# Side-chain recognition between a minibinder and a HEAT repeat protein

The target is a HEAT repeat domain-containing protein from a Clostridiaceae bacterium.

Target sequence: MFAVTVQKVEKWAQKKKINKLISKGLSSDNKEVRIAAISALGKCGDESAMHQLIGLLRDPDADIRCAVVEALGTMANPRSLEFVKQAMNNESDEKVREKAKWAVNQIREKIAKIEKE

Starting binder: LKRLYRKLAKAIYNLQDTINAFIKFINEFIAHLKSGKATAKDHKSFIQWSNAYLKVIRMDIEKIELLIRKIEEAENN

A model of the two together, with the target as the first chain:
């Protein structure tokens, strides 16, 4: 049994195995495994995953794009703002566009909190 | 002073990371062009995404310049 499972991805997320989430989770042929890895990377918040997630904003699958904008909004790294805005402006799927709008707001709130201090 | 040098190193890594991602994006588009399947929408999208990468690159450079200036001030005082 060598296939990556959602359960294995969840264990990697708990142990913050960022490299395994990227190298084995994001690269999986299984859509549900990819989505779990995307969500996990957003929650772990490690900037090293940011551009990997940004590349997936152009994925042909709307479910993947939706998961990615949500993950970037959860991560709330200020350096991702312009990319999430571009994804929002270029998005044809209404659900993905609404999630991207939420993500933009999350990142802007983080920026405002940083600038306040 | 060590904190400022750590921030500078991180800002430089961030710039490198963004540039590498931009290069990867460009190479993917070049491959798309060679496939003969690129549309006018694809060209417009390429320009828009490229502008996003460039804006972040400018922000990274501005952060580096600011940090160098802060280090210079700290060392001269």

Every structure and change in binding described here is predicted rather than measured.

## Trial 1. D17H, T18N and A21Q

With D17H, T18N and A21Q in its first helix, the binder likely ranks far below the parent sequence, here the starting design. Binder Thr18 hydrogen-bonds to target His51 and Arg79, whereas Asn18 only grazes His51. His17 keeps Asp17's contact with that ring, but Gln21 loses the one made by Ala21. Hydrogen bonds to target Gln86 and from binder Asn14 to Arg79 also disappear, suggesting a disturbance across both helices.

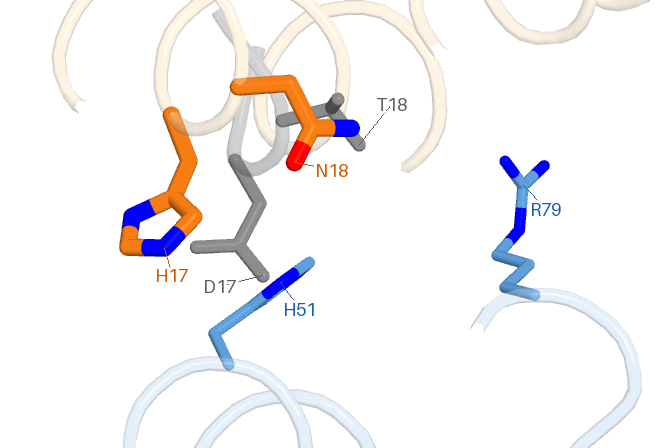
T18N and D17H near target His51 and Arg79, with old side chains gray, new ones orange and target residues blue. In every panel, a dashed line is a polar contact in that particular model; only those that persist from model to model count as bonds in the text.

## Trial 2. T18Q, Y53F and V56L

Against the target, the T18Q, Y53F and V56L variant is predicted to perform far worse than the parent sequence. Binder Phe53 still meets target Phe83, and Leu56 trades target Glu82 for Met50 and Arg79. Gln18 lacks threonine's hydrogen bonds, while binder Lys10 and Asn14 leave target Glu47 for its neighbors. The longer side chains may nudge the binder out of register.

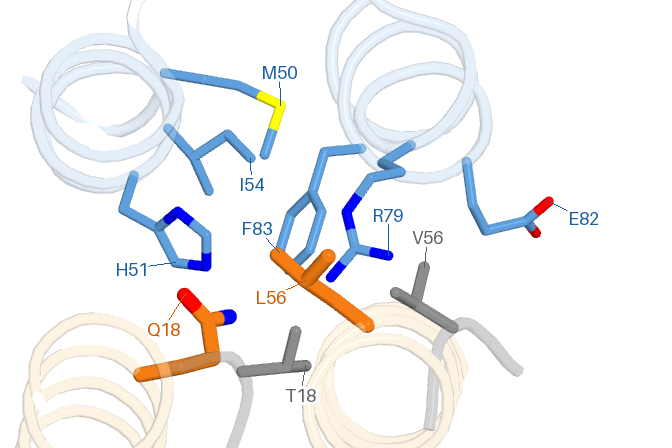
V56L and T18Q among target Met50, His51, Arg79, Glu82 and Phe83.

## Trial 3. A21N and Y53E

A21N with Y53E gives a much weaker predicted binder. Binder positions 21 and 53 keep their respective target partners, His51 and Phe83, but a carboxylate now replaces an aromatic ring against the phenylalanine, probably at a cost in desolvation. The binder also loses its polar links to target Glu47.

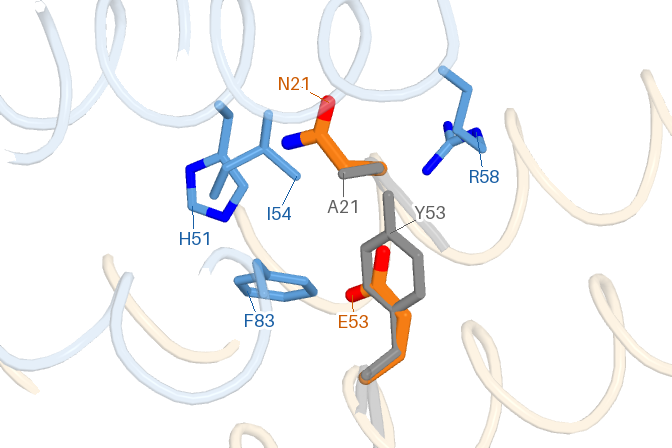
Y53E and A21N with target His51, Ile54, Arg58 and Phe83.

## Trial 4. N14H and A52Y

The computed effect of N14H and A52Y on binding is strongly detrimental. In the parent sequence, Asn14 hydrogen-bonds with target Glu47 and Arg79, and Ala52, on the second helix, sits against target Glu82 and Phe83. The variant cannot be placed reliably, so crowding by tyrosine is only a conjecture.

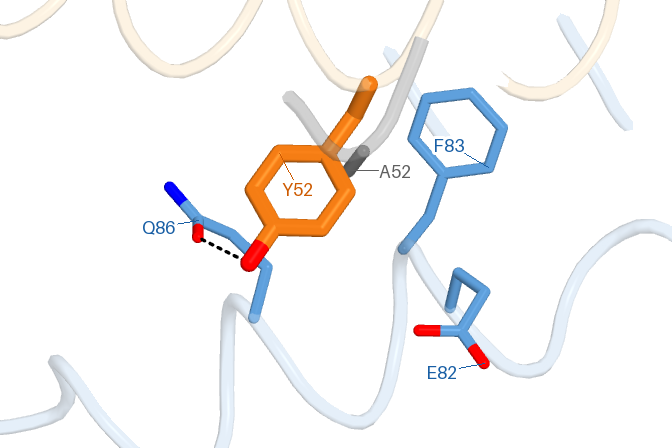
A52Y beside target Glu82, Phe83 and Gln86.

## Trial 5. N14D and A52V

With N14D and A52V, the binder likely ranks above the parent sequence. Binder Asp14 gains a salt bridge to target Arg79, and Val52 extends alanine's contacts to target Gln86. These gains appear to outweigh the like charges of Asp14 and target Glu47, and the withdrawal of binder Asp17 and Thr18 from target His51. Neither mutation can be credited alone, and both enter the parent sequence.

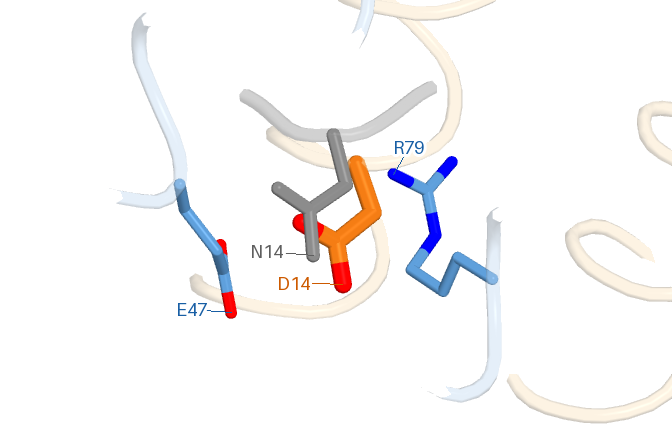
N14D with target Glu47 and Arg79.

## Trial 6. E28Q and D60H

The E28Q and D60H variant is expected to bind less well than the parent sequence. Binder residue 28 only skims target Arg58 in either form. The likelier cause lies at position 60, where histidine gives up aspartate's salt bridge to target Arg79. A new bridge from binder Asp17 to that arginine apparently fails to compensate.

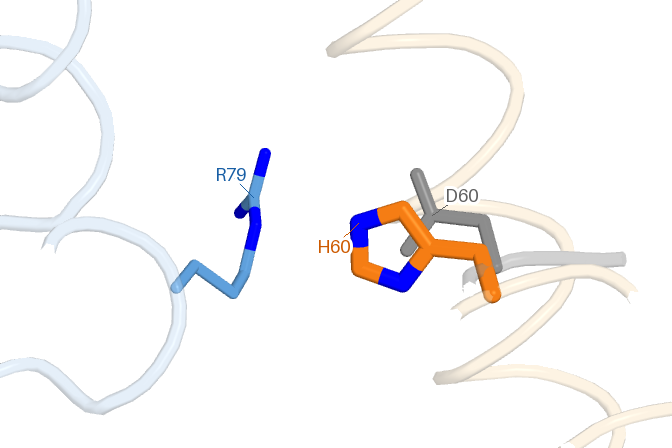
D60H beside target Arg79.

## Trial 7. V52R and V56Y

V52R with V56Y makes a far poorer binder in the prediction. Both binder valines originally rest against target Glu82 and Phe83. Arginine and tyrosine may be too bulky for this close approach, although the variant has no dependable bound structure to confirm it.

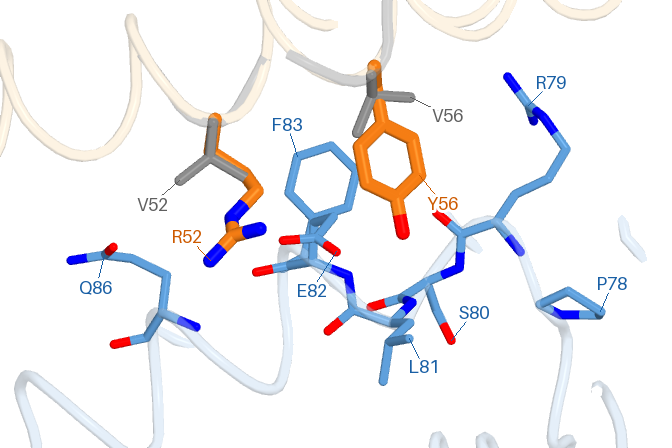
V52R and V56Y overlaid on the parent sequence's pose, near target Arg79, Glu82, Phe83 and Gln86.

## Trial 8. F25Y, Y53W and V56I

The predicted effect of F25Y, Y53W and V56I is severely unfavorable. All three binder positions retain their partners, and Trp53 additionally reaches target His51, yet binder Asp14 loses its salt bridge to target Arg79. Added bulk may shift the fit, but the contacts explain so large a decline only in part.

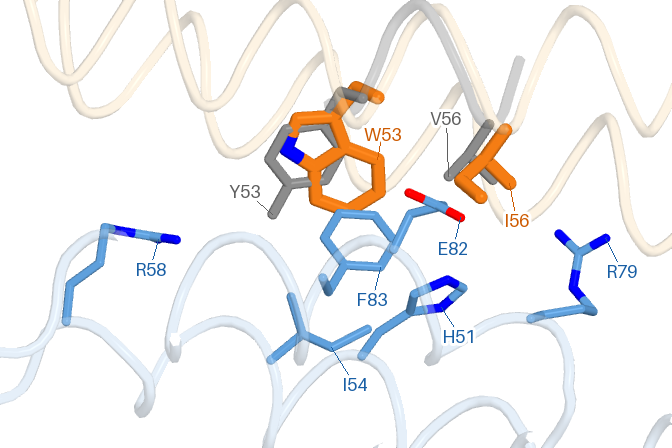
Y53W and V56I among target His51, Arg79, Glu82 and Phe83.

## Trial 9. A21T and F25Q

With A21T and F25Q, the binder likely falls far below the parent sequence. Binder Thr21 adds a hydrogen bond to target His51, and Gln25 forms one to target Arg58 in place of phenylalanine's packing. Such bonds compete with water, and may be worth less than an aromatic face laid against arginine.

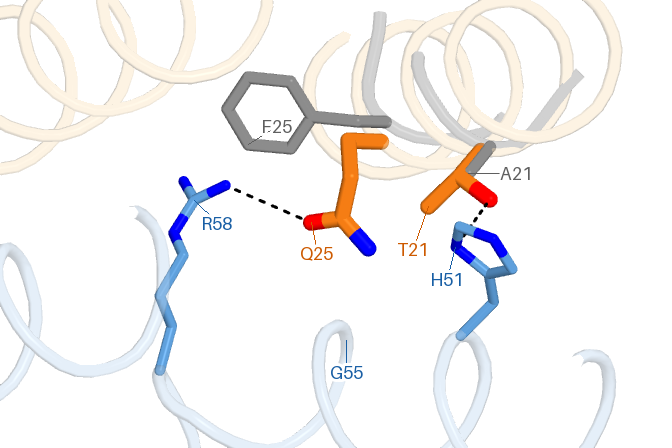
F25Q and A21T with target His51, Gly55 and Arg58.

## Trial 10. F25K and Y53A

The F25K and Y53A variant is predicted to perform much worse than the parent sequence, and its placement on the target is uncertain. It removes the binder rings that meet target Arg58 and Phe83. Lysine plausibly repels the arginine, while alanine may leave the phenylalanine poorly covered.

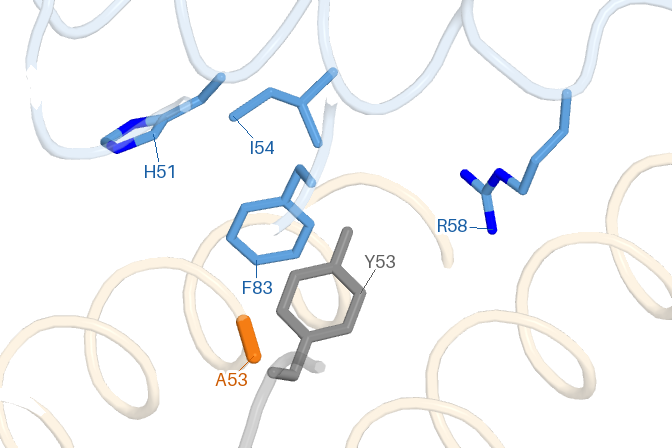
Y53A with target His51, Ile54, Arg58 and Phe83.

## Trial 11. D14N, N27E and V52L

D14N, N27E and V52L yield a much worse predicted binder. Restoring binder Asn14 removes its position's salt bridge to target Arg79, while residue 27 stays clear of the target. Leu52 keeps valine's partners, but binder Trp49 loses target Ala87 and binder Val56 loses target Glu82, as though leucine props the helices apart.

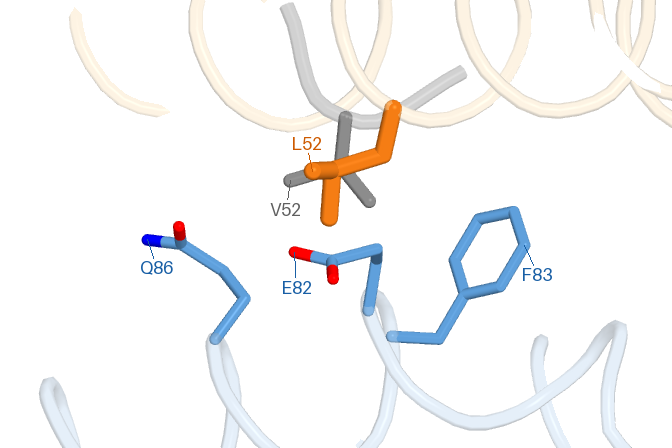
V52L beside target Glu82, Phe83 and Gln86.

## Trial 12. D14E and D60Q

The modelled effect of D14E and D60Q on binding is detrimental. Both binder aspartates form salt bridges with target Arg79, and neither replacement does, although binder Asp17 gains one. Glu14 keeps its charge and remains near target Glu47, which suggests that side-chain length matters here as well as charge.

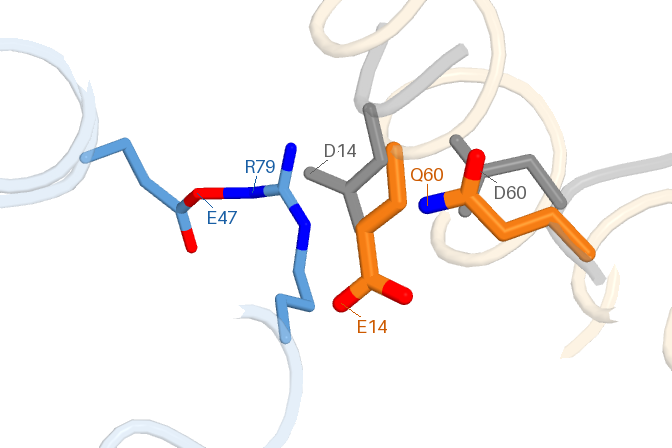
D14E and D60Q with target Glu47 and Arg79.

## Trial 13. D14W, Q48Y and M59N

With D14W, Q48Y and M59N, the binder likely ranks far beneath the parent sequence. Binder Tyr48 turns a marginal contact into packing against target Gln86 and Asn90, with hydrogen bonding to the former, while Asn59 loses methionine's faint touch on target Glu82. However, binder positions 14 and 60 lose their salt bridges to target Arg79, and binder Trp49 leaves target Phe83. These losses probably dominate.

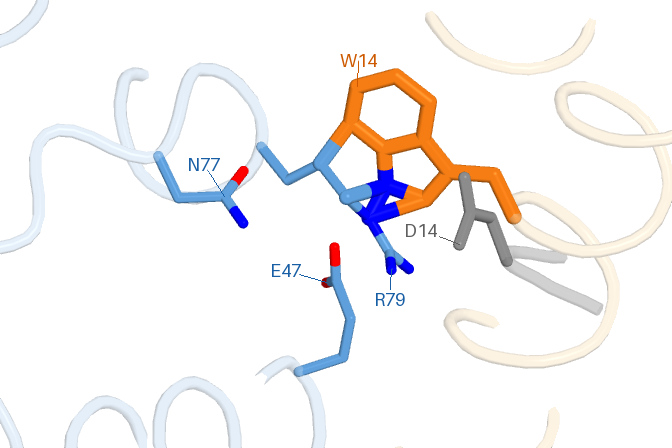
D14W near target Glu47, Asn77 and Arg79.

## Trial 14. Y5R, K24F and D60E

The Y5R, K24F and D60E variant is predicted to perform better than the parent sequence. Binder Glu60 preserves the salt bridge to target Arg79, and binder Asp17 now joins in. Neither Arg5 nor Phe24 makes lasting contact, though the former Lys24 brushes target Gln52. A fuller acidic cluster around the arginine may explain the gain, but indirect effects of the other mutations cannot be excluded. All three enter the parent sequence.

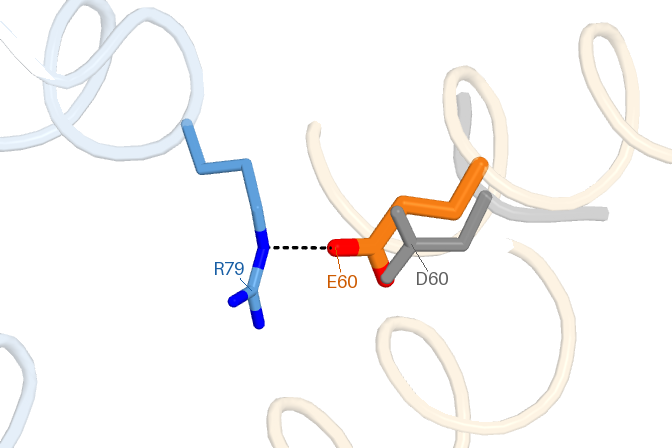
D60E beside target Arg79.

## Trial 15. A21V and V52S

A21V with V52S produces a far weaker binder in the calculation. Binder Val21 meets target His51 as alanine does. Ser52 still touches target Phe83 and hydrogen-bonds to Gln86, but gives up valine's packing against Glu82 and Gln86. A small hydroxyl group seems a poor substitute for that nonpolar surface.

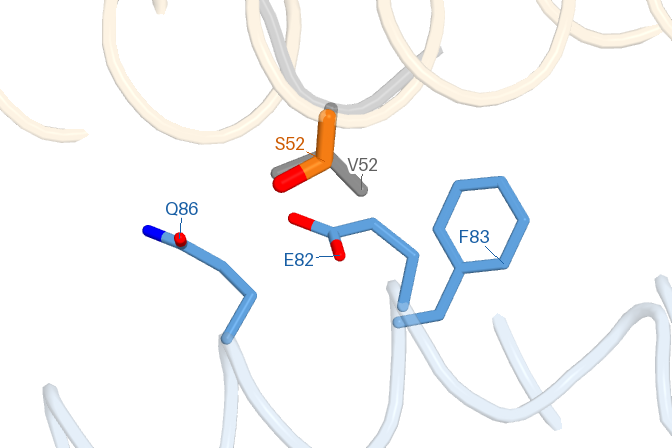
V52S with target Glu82, Phe83 and Gln86.

## Trial 16. K10S and D17I

The expected effect of K10S and D17I on binding is unfavorable. Binder Ser10 loses lysine's salt bridge to target Glu47, and Ile17 exchanges aspartate's bridge to target Arg79 for contact with His51. The new packing apparently does not repay the lost charge pairing.

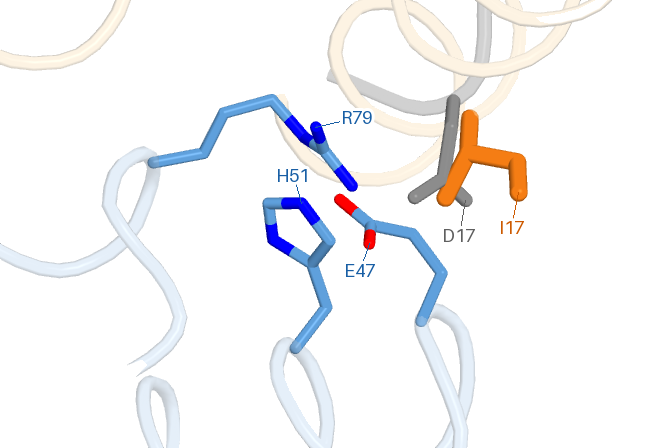
D17I near target Glu47, His51 and Arg79.

## What the target wants from a binder

The best design comes from trial 14 and carries Y5R, N14D, K24F, A52V and D60E. It is predicted to bind far better than the starting design, with a confidently modelled interface.

Final binder: LKRLRRKLAKAIYDLQDTINAFIFFINEFIAHLKSGKATAKDHKSFIQWSNVYLKVIRMEIEKIELLIRKIEEAENN

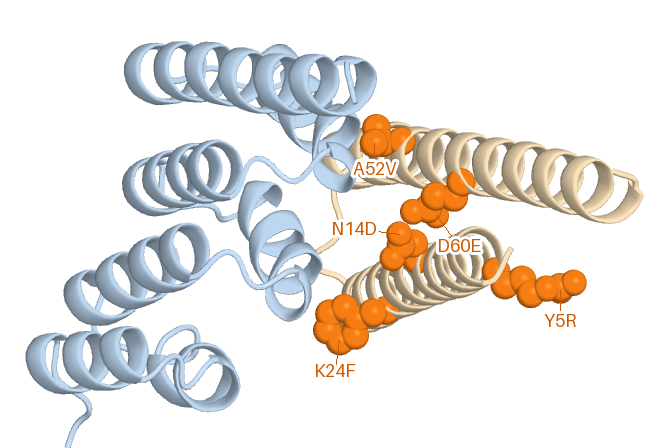
The final complex, with the target pale blue, the binder pale orange and side chains that differ from the start as orange spheres.

The predictions favor an acidic cluster around target Arg79, supplied by binder Asp14, Asp17 and Glu60 and supported by a hydrogen bond from Thr18. Aspartate appears to suit position 14, whereas either acid can form the bridge from position 60. Binder Lys10 and Lys55 complement target Glu47 and Glu82, respectively.

They also favor closely fitted packing around target Phe83, from aromatic Trp49 and Tyr53 and compact Val52 and Val56 on the binder's second helix. On its first helix, small Ala21 suits target His51, and aromatic Phe25 suits target Arg58.

Because every trial combines mutations, these individual preferences remain inferences. Taken together, the predictions argue against removing the acids around target Arg79, enlarging the binder's valines at 52 and 56, or trading nonpolar contact for polar side chains, even when a new hydrogen bond results.